Researcher: The site on this target, 2-phospho-L-lactate guanylyltransferase from Chloroflexota, mixes aromatic and aliphatic side chains with charges of both signs, spread over helices, strands and loops. How does an 89-residue minibinder cover the greasy parts while satisfying the polar ones?

The target is: MKIPSEGKSRLVDVLDGPSRKALIISLLERVLEASMNSSSRDVYVIGGGFEVADICRQIGANWLNSDSGNLNFDVSAGIAEITQAGNGTIYLPGDLPFVTSEDIDSVINRSENGDLAVLVASESDGGTNCVLFPYQTKLIPLLGLDSYRKHYEYAVDHGILFESIRPAGLLIDLDTEDDLKKCQRREKGFLGNVGII

The starting binder is: MSRPLLFFLGSLALALDLYERGKISAKRFLQRIRGIVIPFAIYAGIPVDDELTVAEQMEDMLRRFAHESEYAREVLRRVFEKAREVENQ

Co-folded model of the target and the binder:
């Protein structure tokens, strides 16, 4: 199973460059830790520069130097590589501040035997915070604006069975100033913990 | 009837059939119904309330969509009544 990462674009107006970078790296480390402690076999990170590659090397995760400028293409390439290894794929964005290994395991368990795709909607924005792609599924990544609806409609149109679940740590992604405020309320000392001054 | 609604009803009917044939447990039946309702509710712009029981979620779906066709009414009613039975033991 595979975990790609993403950058932070909606916080440019509230955080300076160094703070946004610190936040991005810290969130990646949180998602990566949850993924490495889950039941998943292998963890892959797509994108980021040499700093992300170095983090992956230190943790024992695989870094994929796929930077086409198109997230869906890069995730599709990652799914294809994992499928060649005989496995299904779990996609996670890199901006889930409260994800746990238990949340990821709940998605894996719901997909029992890999016959069932599993989707987790973002609580806030019509996005998708997790997609389990079964081994050799016809389902494709349709990430970006309104991605949950796009995945749902694609599954309907192609007769692809799936379920949705709502694991608590997968519902919240950190993209906006309001999201940042929610994180601060939920986790004492959040800004310090993620390296923001 | 829209394709998303037809797919939703078909998914519910399959889950009920699997349960009635003894192919899935009562616990898995309730999980599967909830997992089918969530994506349709999000698609339809219906708020998802995790505090509702499966029977309560299905009662809401019955109220909203039973008028769409006889098929919709029967599937929603049967799933609602089975979920209520299972949850009441």
């Amino acid at each position: 199973m595979k975990i790609p990462s993403e950058g932070k674009s909606r916080l440019v107006d509230v955080l300076d460059g160094p703070s946004r970078k610190a936040l991005i790296i810290s969130l990646l480390e949180r998602v990566l830790e949850a993924s490495m402690n889950s039941s998943s076999r292998d963890v892959y990170v797509i994108g980021g520069g040499f700093e992300v590659a170095d983090i992956c090397r230190q943790i024992g995760a695989n870094w994929l130097n796929s930077d086409s400028g198109n997230l869906n293409f890069d995730v599709s390439a990652g799914i294809a590589e994992i499928t060649q290894a005989g496995n299904g794929t779990i996609y996670l964005p890199g901006d889930l501040p409260f994800v746990t290994s238990e949340d990821i395991d709940s998605v894996i368990n719901r997909s029992e035997n890999g016959d069932l795709a599993v989707l987790v909607a973002s609580e806030s924005d019509g996005g998708t915070n997790c997609v389990l792609f079964p081994y050799q599924t016809k389902l494709i990544p349709l990430l970006g604006l309104d991605s949950y609806r796009k995945h749902y409609e694609y599954a309907v149109d192609h007769g692809i069975l799936f379920e949705s679940i709502r694991p608590a740590g997968l519902l919240i992604d950190l993209d906006t100033e309001d999201d940042l405020k929610k994180c601060q309320r939920r986790e004492k000392g959040f800004l310090g913990n993620v390296g923001i001054i | 009837m829209s394709r998303p609604l037809l797919f939703f009803l078909g998914s519910l009917a399959l889950a009920l059939d699997l349960y009635e044939r003894g192919k899935i447990s009562a616990k898995r039946f309730l999980q599967r119904i909830r997992g089918i309702v969530i994506p349709f509710a999000i698609y339809a712009g219906i708020p998802v309330d995790d505090e509702l029981t499966v029977a309560e979620q299905m009662e809401d779906m019955l109220r909203r969509f039973a008028h769409e066709s006889e098929y919709a009414r029967e599937v929603l009613r049967r799933v609602f009544e089975k979920a209520r039975e299972v949850e009441n033991q």

Modeller: The structures and outcomes here are all computed, from predicted complexes assessed at the interface, and none is measured. Each round mutates the best design so far, the template.

Researcher: Does Arg32Pro, in the binder's second helix, disrupt association with the target?

Modeller: Yes, predicted association is severely disrupted. Arg32 lies against target Glu163 and forms a salt bridge with it, whereas the proline variant has no reliable placement. Proline removes the charge and tends to distort helices, so either effect could be responsible. The template stays.

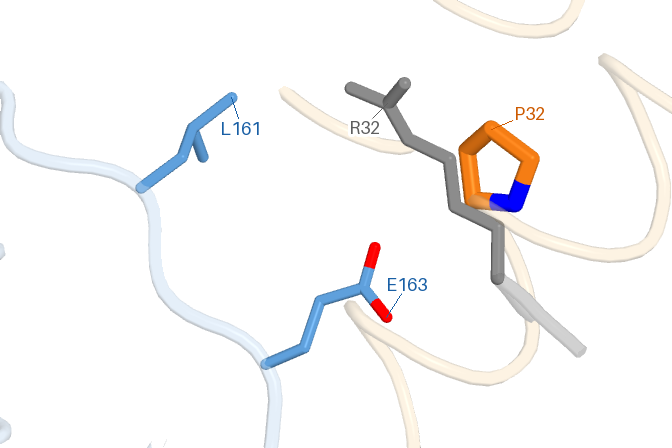
Arg32Pro is shown with target Leu161 and Glu163, the old side chain in gray, the new in orange and target residues in blue. The close-ups each come from a single predicted structure, whose polar contacts are dashed; the discussion ignores those that don't recur across predictions.

Researcher: Does Val48Ala, in a binder loop, improve binding, or is it a liability?

Modeller: It's a large predicted liability. Val48 rests against target Arg166, and with alanine the binding mode becomes uncertain. Arginine has a hydrocarbon stem, which alanine may be too short to cover.

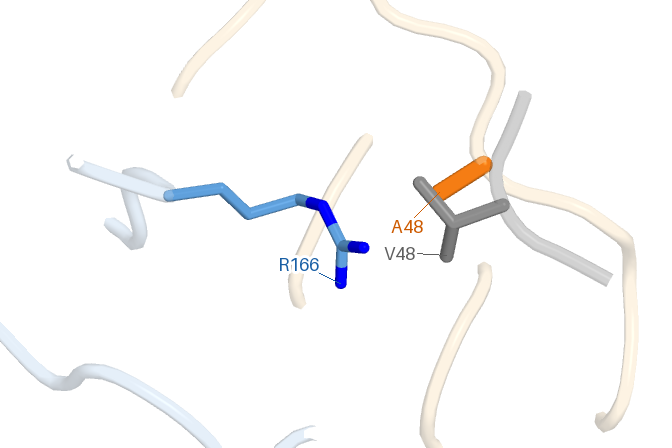
Val48Ala is shown with target Arg166.

Researcher: Is the effect of Ile38Gln, in the second helix, on affinity positive, negative, or null?

Modeller: Strongly negative, as predicted. Ile38 contacts target Ser164 and Arg166, but the glutamine variant finds no dependable pose. A flexible, polar side chain probably replaces that compact hydrophobic packing poorly.

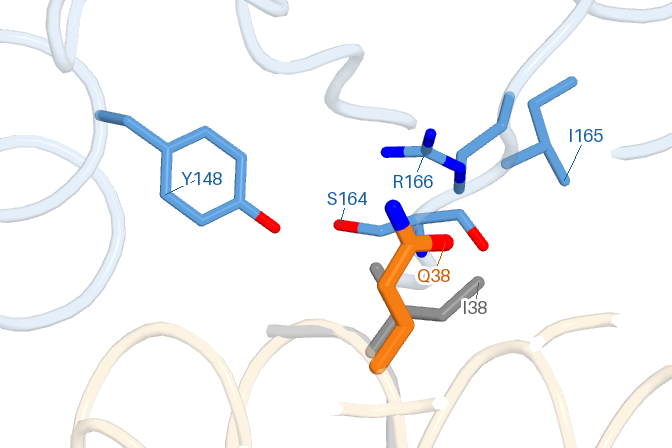
Ile38Gln is shown with target Tyr148, Ser164, Ile165 and Arg166.

Researcher: Does Pro39Glu, next along that helix, disrupt association?

Modeller: Yes, modelled association is weakened. Pro39 sits against target Tyr152, Phe162 and Ser164, and the glutamate variant cannot be placed with confidence. Burying a carboxylate beside two aromatic rings would plausibly be costly.

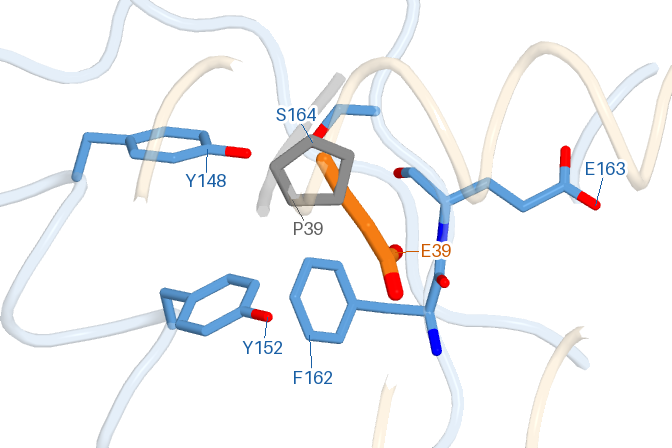
Pro39Glu is shown with target Tyr148, Tyr152, Phe162, Glu163 and Ser164.

Researcher: Do Arg32Gln and Tyr43Ser, both in the second helix, improve binding, or are they a liability?

Modeller: Together they're a serious predicted liability. Glutamine lacks the charge for the salt bridge to target Glu163, and serine lacks the ring that Tyr43 lays against target Arg149, Tyr152 and Glu153. No trustworthy pose emerges, and the two losses cannot be separated.

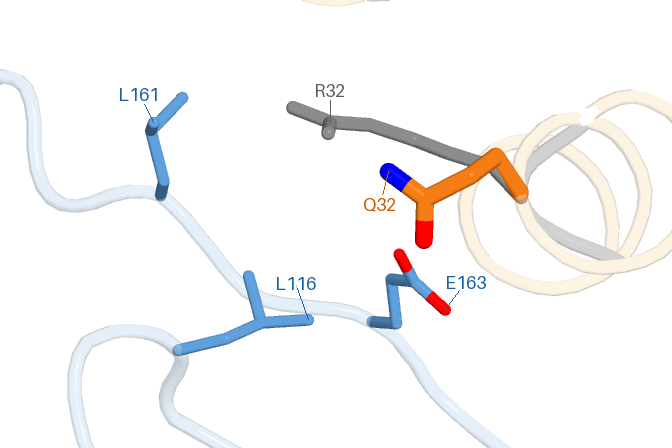
Arg32Gln, overlaid on the template's pose, is shown with target Leu116, Leu161 and Glu163.

Researcher: Is the effect of Ile38Met positive, negative, or null?

Modeller: Strongly negative for computed affinity. The variant's position is uncertain, so nothing shows whether methionine keeps the contacts with target Ser164 and Arg166. Since glutamine fails here too, isoleucine's branched shape may matter beyond its hydrophobicity. The starting design remains the template.

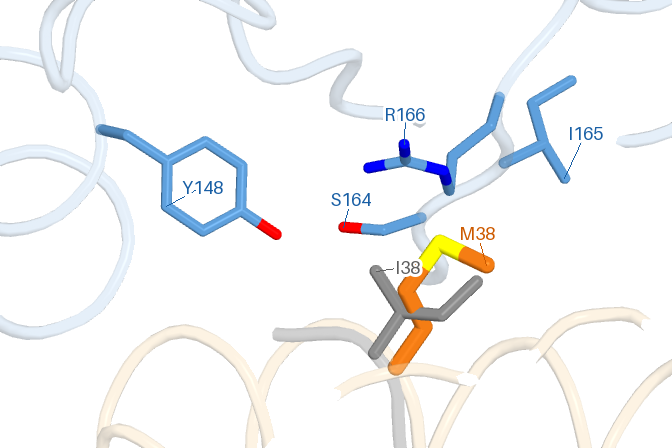
Ile38Met is shown with target Tyr148, Ser164, Ile165 and Arg166.

Researcher: Do Gly10Lys in the first helix and Phe40Tyr in the second disrupt association?

Modeller: No, predicted association is promoted, and both enter the template. Binder position 10 makes no consistent target contact before or after, and either ring at position 40 only grazes target Tyr152. The contacts don't explain the gain, and neither mutation can be credited alone.

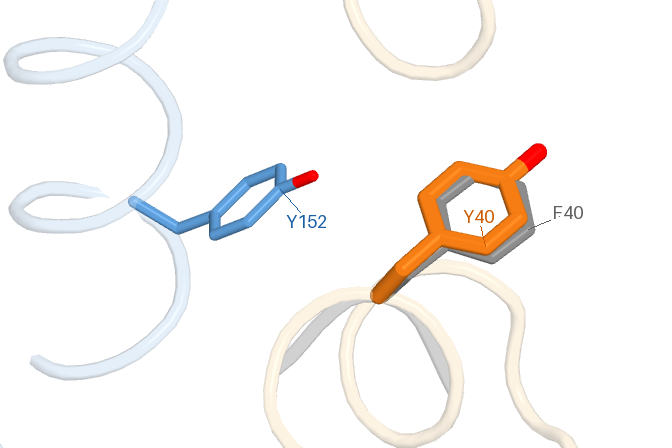
Phe40Tyr is shown with target Tyr152.

Researcher: Do Phe7Leu in the first helix and Ile42Phe in the second help binding, or are they a liability?

Modeller: They're a major liability in the prediction, and are dropped. Phe7 covers target Val156, Gly159 and Leu161, while Ile42 meets target Tyr148. The variant has no convincing pose. Leucine may cover too little, or the new phenylalanine may crowd its neighbours.

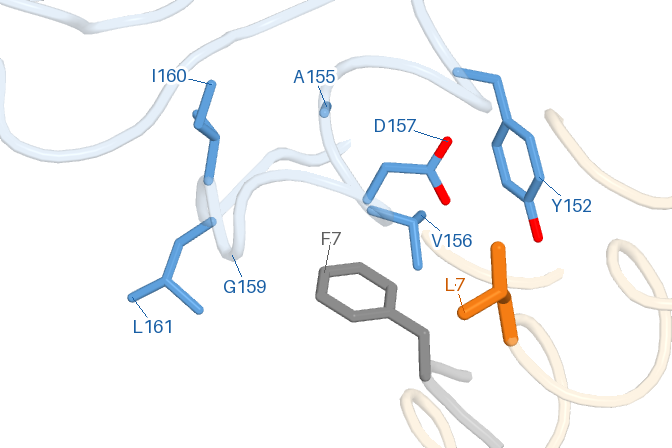
Phe7Leu is shown with target residues including Tyr152, Val156, Gly159 and Leu161.

Researcher: Is the combined effect of Arg3His in the first helix and Gly35Tyr in the second positive, negative, or null?

Modeller: Sharply negative for expected affinity. Arg3 forms a salt bridge with target Asp157, and Gly35 makes a backbone-to-backbone hydrogen bond with target Ser164. The variant cannot be reliably positioned. Mostly neutral histidine could lose the bridge, and tyrosine could hold the backbones apart, but their shares are unknown.

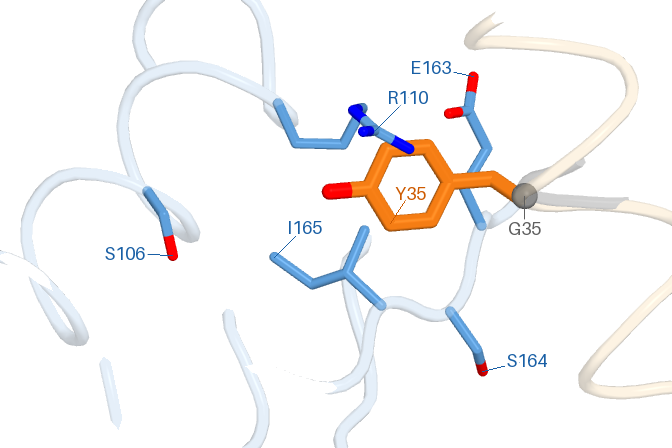
Gly35Tyr, overlaid on the template's pose, is shown with target Ser106, Arg110, Glu163, Ser164 and Ile165.

Researcher: Does Tyr40Ile disrupt association?

Modeller: No, modelled association is promoted, and Ile40 joins the template. Tyrosine only brushes target Tyr152, and isoleucine has no persistent target contact. Elsewhere, binder Phe8 gains target Tyr152 and Phe162, and binder Ile38 gains target Ile165. Binder Pro39 loses target Tyr152 and Ser164, and binder Tyr43 loses target Arg149. The benefit looks indirect, perhaps a change in how the helices settle.

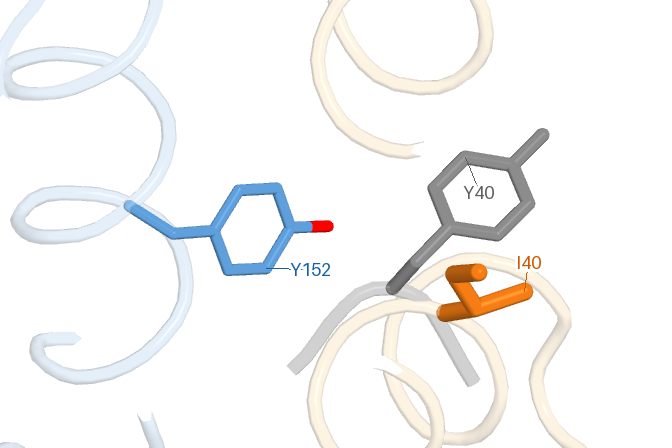
Tyr40Ile is shown with target Tyr152.

Researcher: Does Pro39Gly improve binding, or is it a liability?

Modeller: It improves predicted binding and is carried forward. Proline's packing against target Phe162 gives way to a backbone hydrogen bond with target Tyr148. Binder Leu14, Ile42 and Tyr43 pick up target Leu161, Ala121 and Arg149, respectively, while the new Phe8 and Ile38 contacts disappear. Removing the proline ring probably lets the backbone approach more closely.

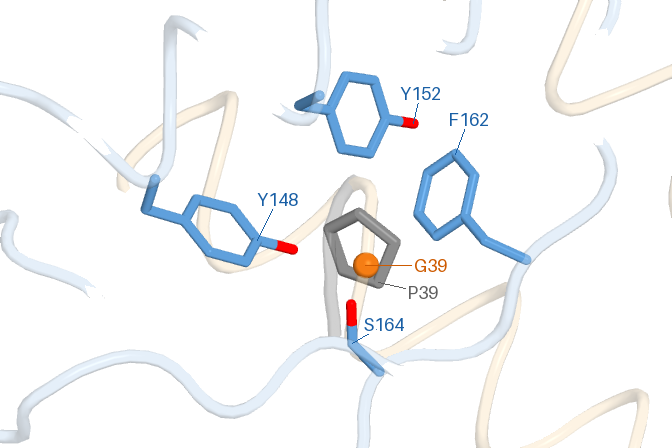
Pro39Gly is shown with target Tyr148, Tyr152, Phe162 and Ser164.

Researcher: Is the effect of Leu14Met, in the first helix, positive, negative, or null?

Modeller: About null for computed affinity, so the template keeps leucine. Both side chains touch target Leu161, suggesting that either hydrophobic shape serves this contact.

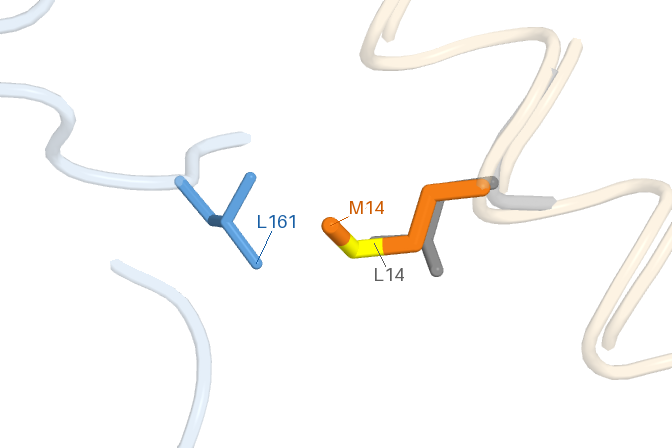
Leu14Met is shown with target Leu161.

Researcher: Do Phe7Val and Tyr43Val together disrupt association?

Modeller: Yes, predicted association is badly disrupted. Val7 keeps target Val156 and gains Tyr152, but loses Gly159, Leu161 and Phe162. Tyr43 hydrogen-bonds to target Arg149 and Glu153 and packs against both and Tyr152. Val43 contacts target Tyr148, Arg149 and Tyr152, with a backbone hydrogen bond to Arg149, but misses Glu153. Binder Leu14 also loses its contact, and Gly39 its hydrogen bond. The valines seem too short to replace the rings, though neither is tested alone.

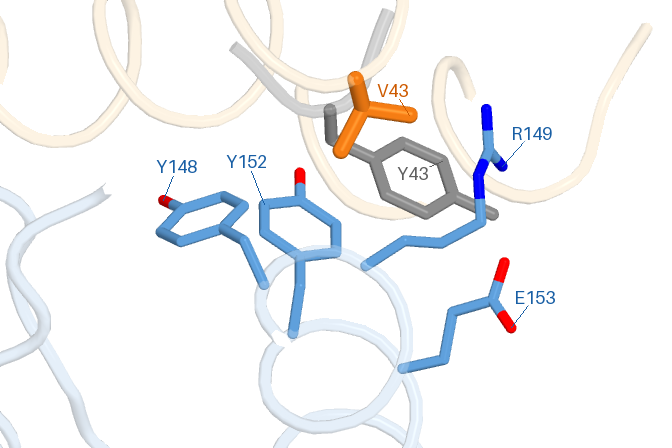
Tyr43Val is shown with target Tyr148, Arg149, Tyr152 and Glu153.

Researcher: Does Arg32Asn improve binding, or is it a liability?

Modeller: It's a large predicted liability. Short, neutral asparagine cannot reproduce the salt bridge to target Glu163, and no clear binding mode remains. Every replacement tried here removes both charge and reach, which suggests that this pairing matters.

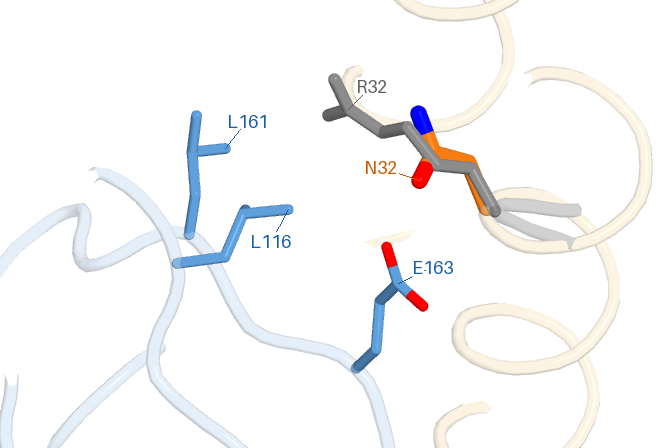
Arg32Asn, overlaid on the template's pose, is shown with target Leu116, Leu161 and Glu163.

Researcher: Is the effect of Gly39Ile positive, negative, or null?

Modeller: Strongly negative for modelled affinity. Isoleucine trades the backbone hydrogen bond to target Tyr148 for packing against target Phe162, Glu163 and Ser164. Binder Phe8 gains target Tyr152, Val156 and Phe162, but binder Phe7 loses target Leu161 and Phe162, and binder Ile42 loses target Ala121. The added bulk appears to shift the binder into a poorer fit despite the new contacts.

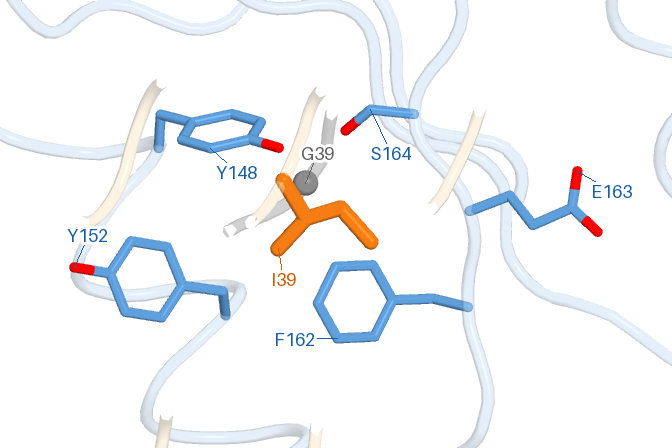
Gly39Ile is shown with target Tyr148, Tyr152, Phe162, Glu163 and Ser164.

Researcher: Which design is best overall?

Modeller: The one carrying Gly10Lys, Pro39Gly and Phe40Ile relative to the start. Its predicted binding is far better, and its interface is confidently modelled.

Its sequence is: MSRPLLFFLKSLALALDLYERGKISAKRFLQRIRGIVIGIAIYAGIPVDDELTVAEQMEDMLRRFAHESEYAREVLRRVFEKAREVENQ

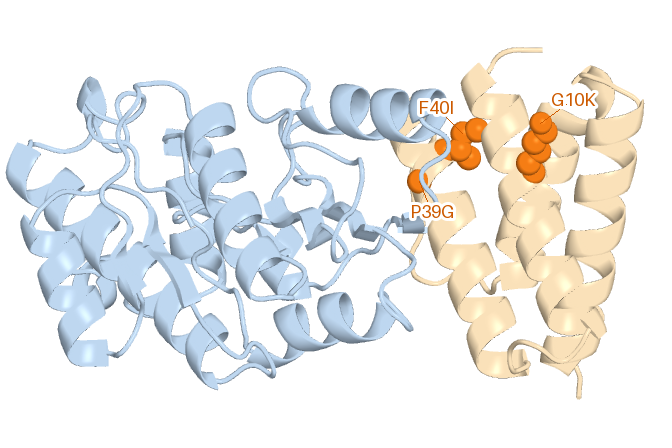
The final complex shows the target in pale blue and the binder in pale orange, with side chains that differ from the start as orange spheres.

Researcher: What does this target want from a binder?

Modeller: The predictions favor a second helix lying close to the target, with glycines at binder positions 35 and 39 making backbone hydrogen bonds to target Ser164 and Tyr148. Around them, they favor a long positive side chain, Arg32, against target Glu163, and branched hydrophobic ones, Ile38 and Val48, against target Arg166. Isoleucine is preferred to tyrosine at binder position 40, apparently indirectly, while position 14 accepts leucine or methionine.

They also favor keeping the binder's aromatic Phe7 and Tyr43, aliphatic Ile42, and Arg3 opposite target Asp157, although the evidence for these, as for Gly35, comes from paired mutations. The changes to avoid are neutralizing Arg32, shortening Val48, swapping Ile38 for a flexible chain, shrinking those aromatics, and putting charge or bulk at position 39.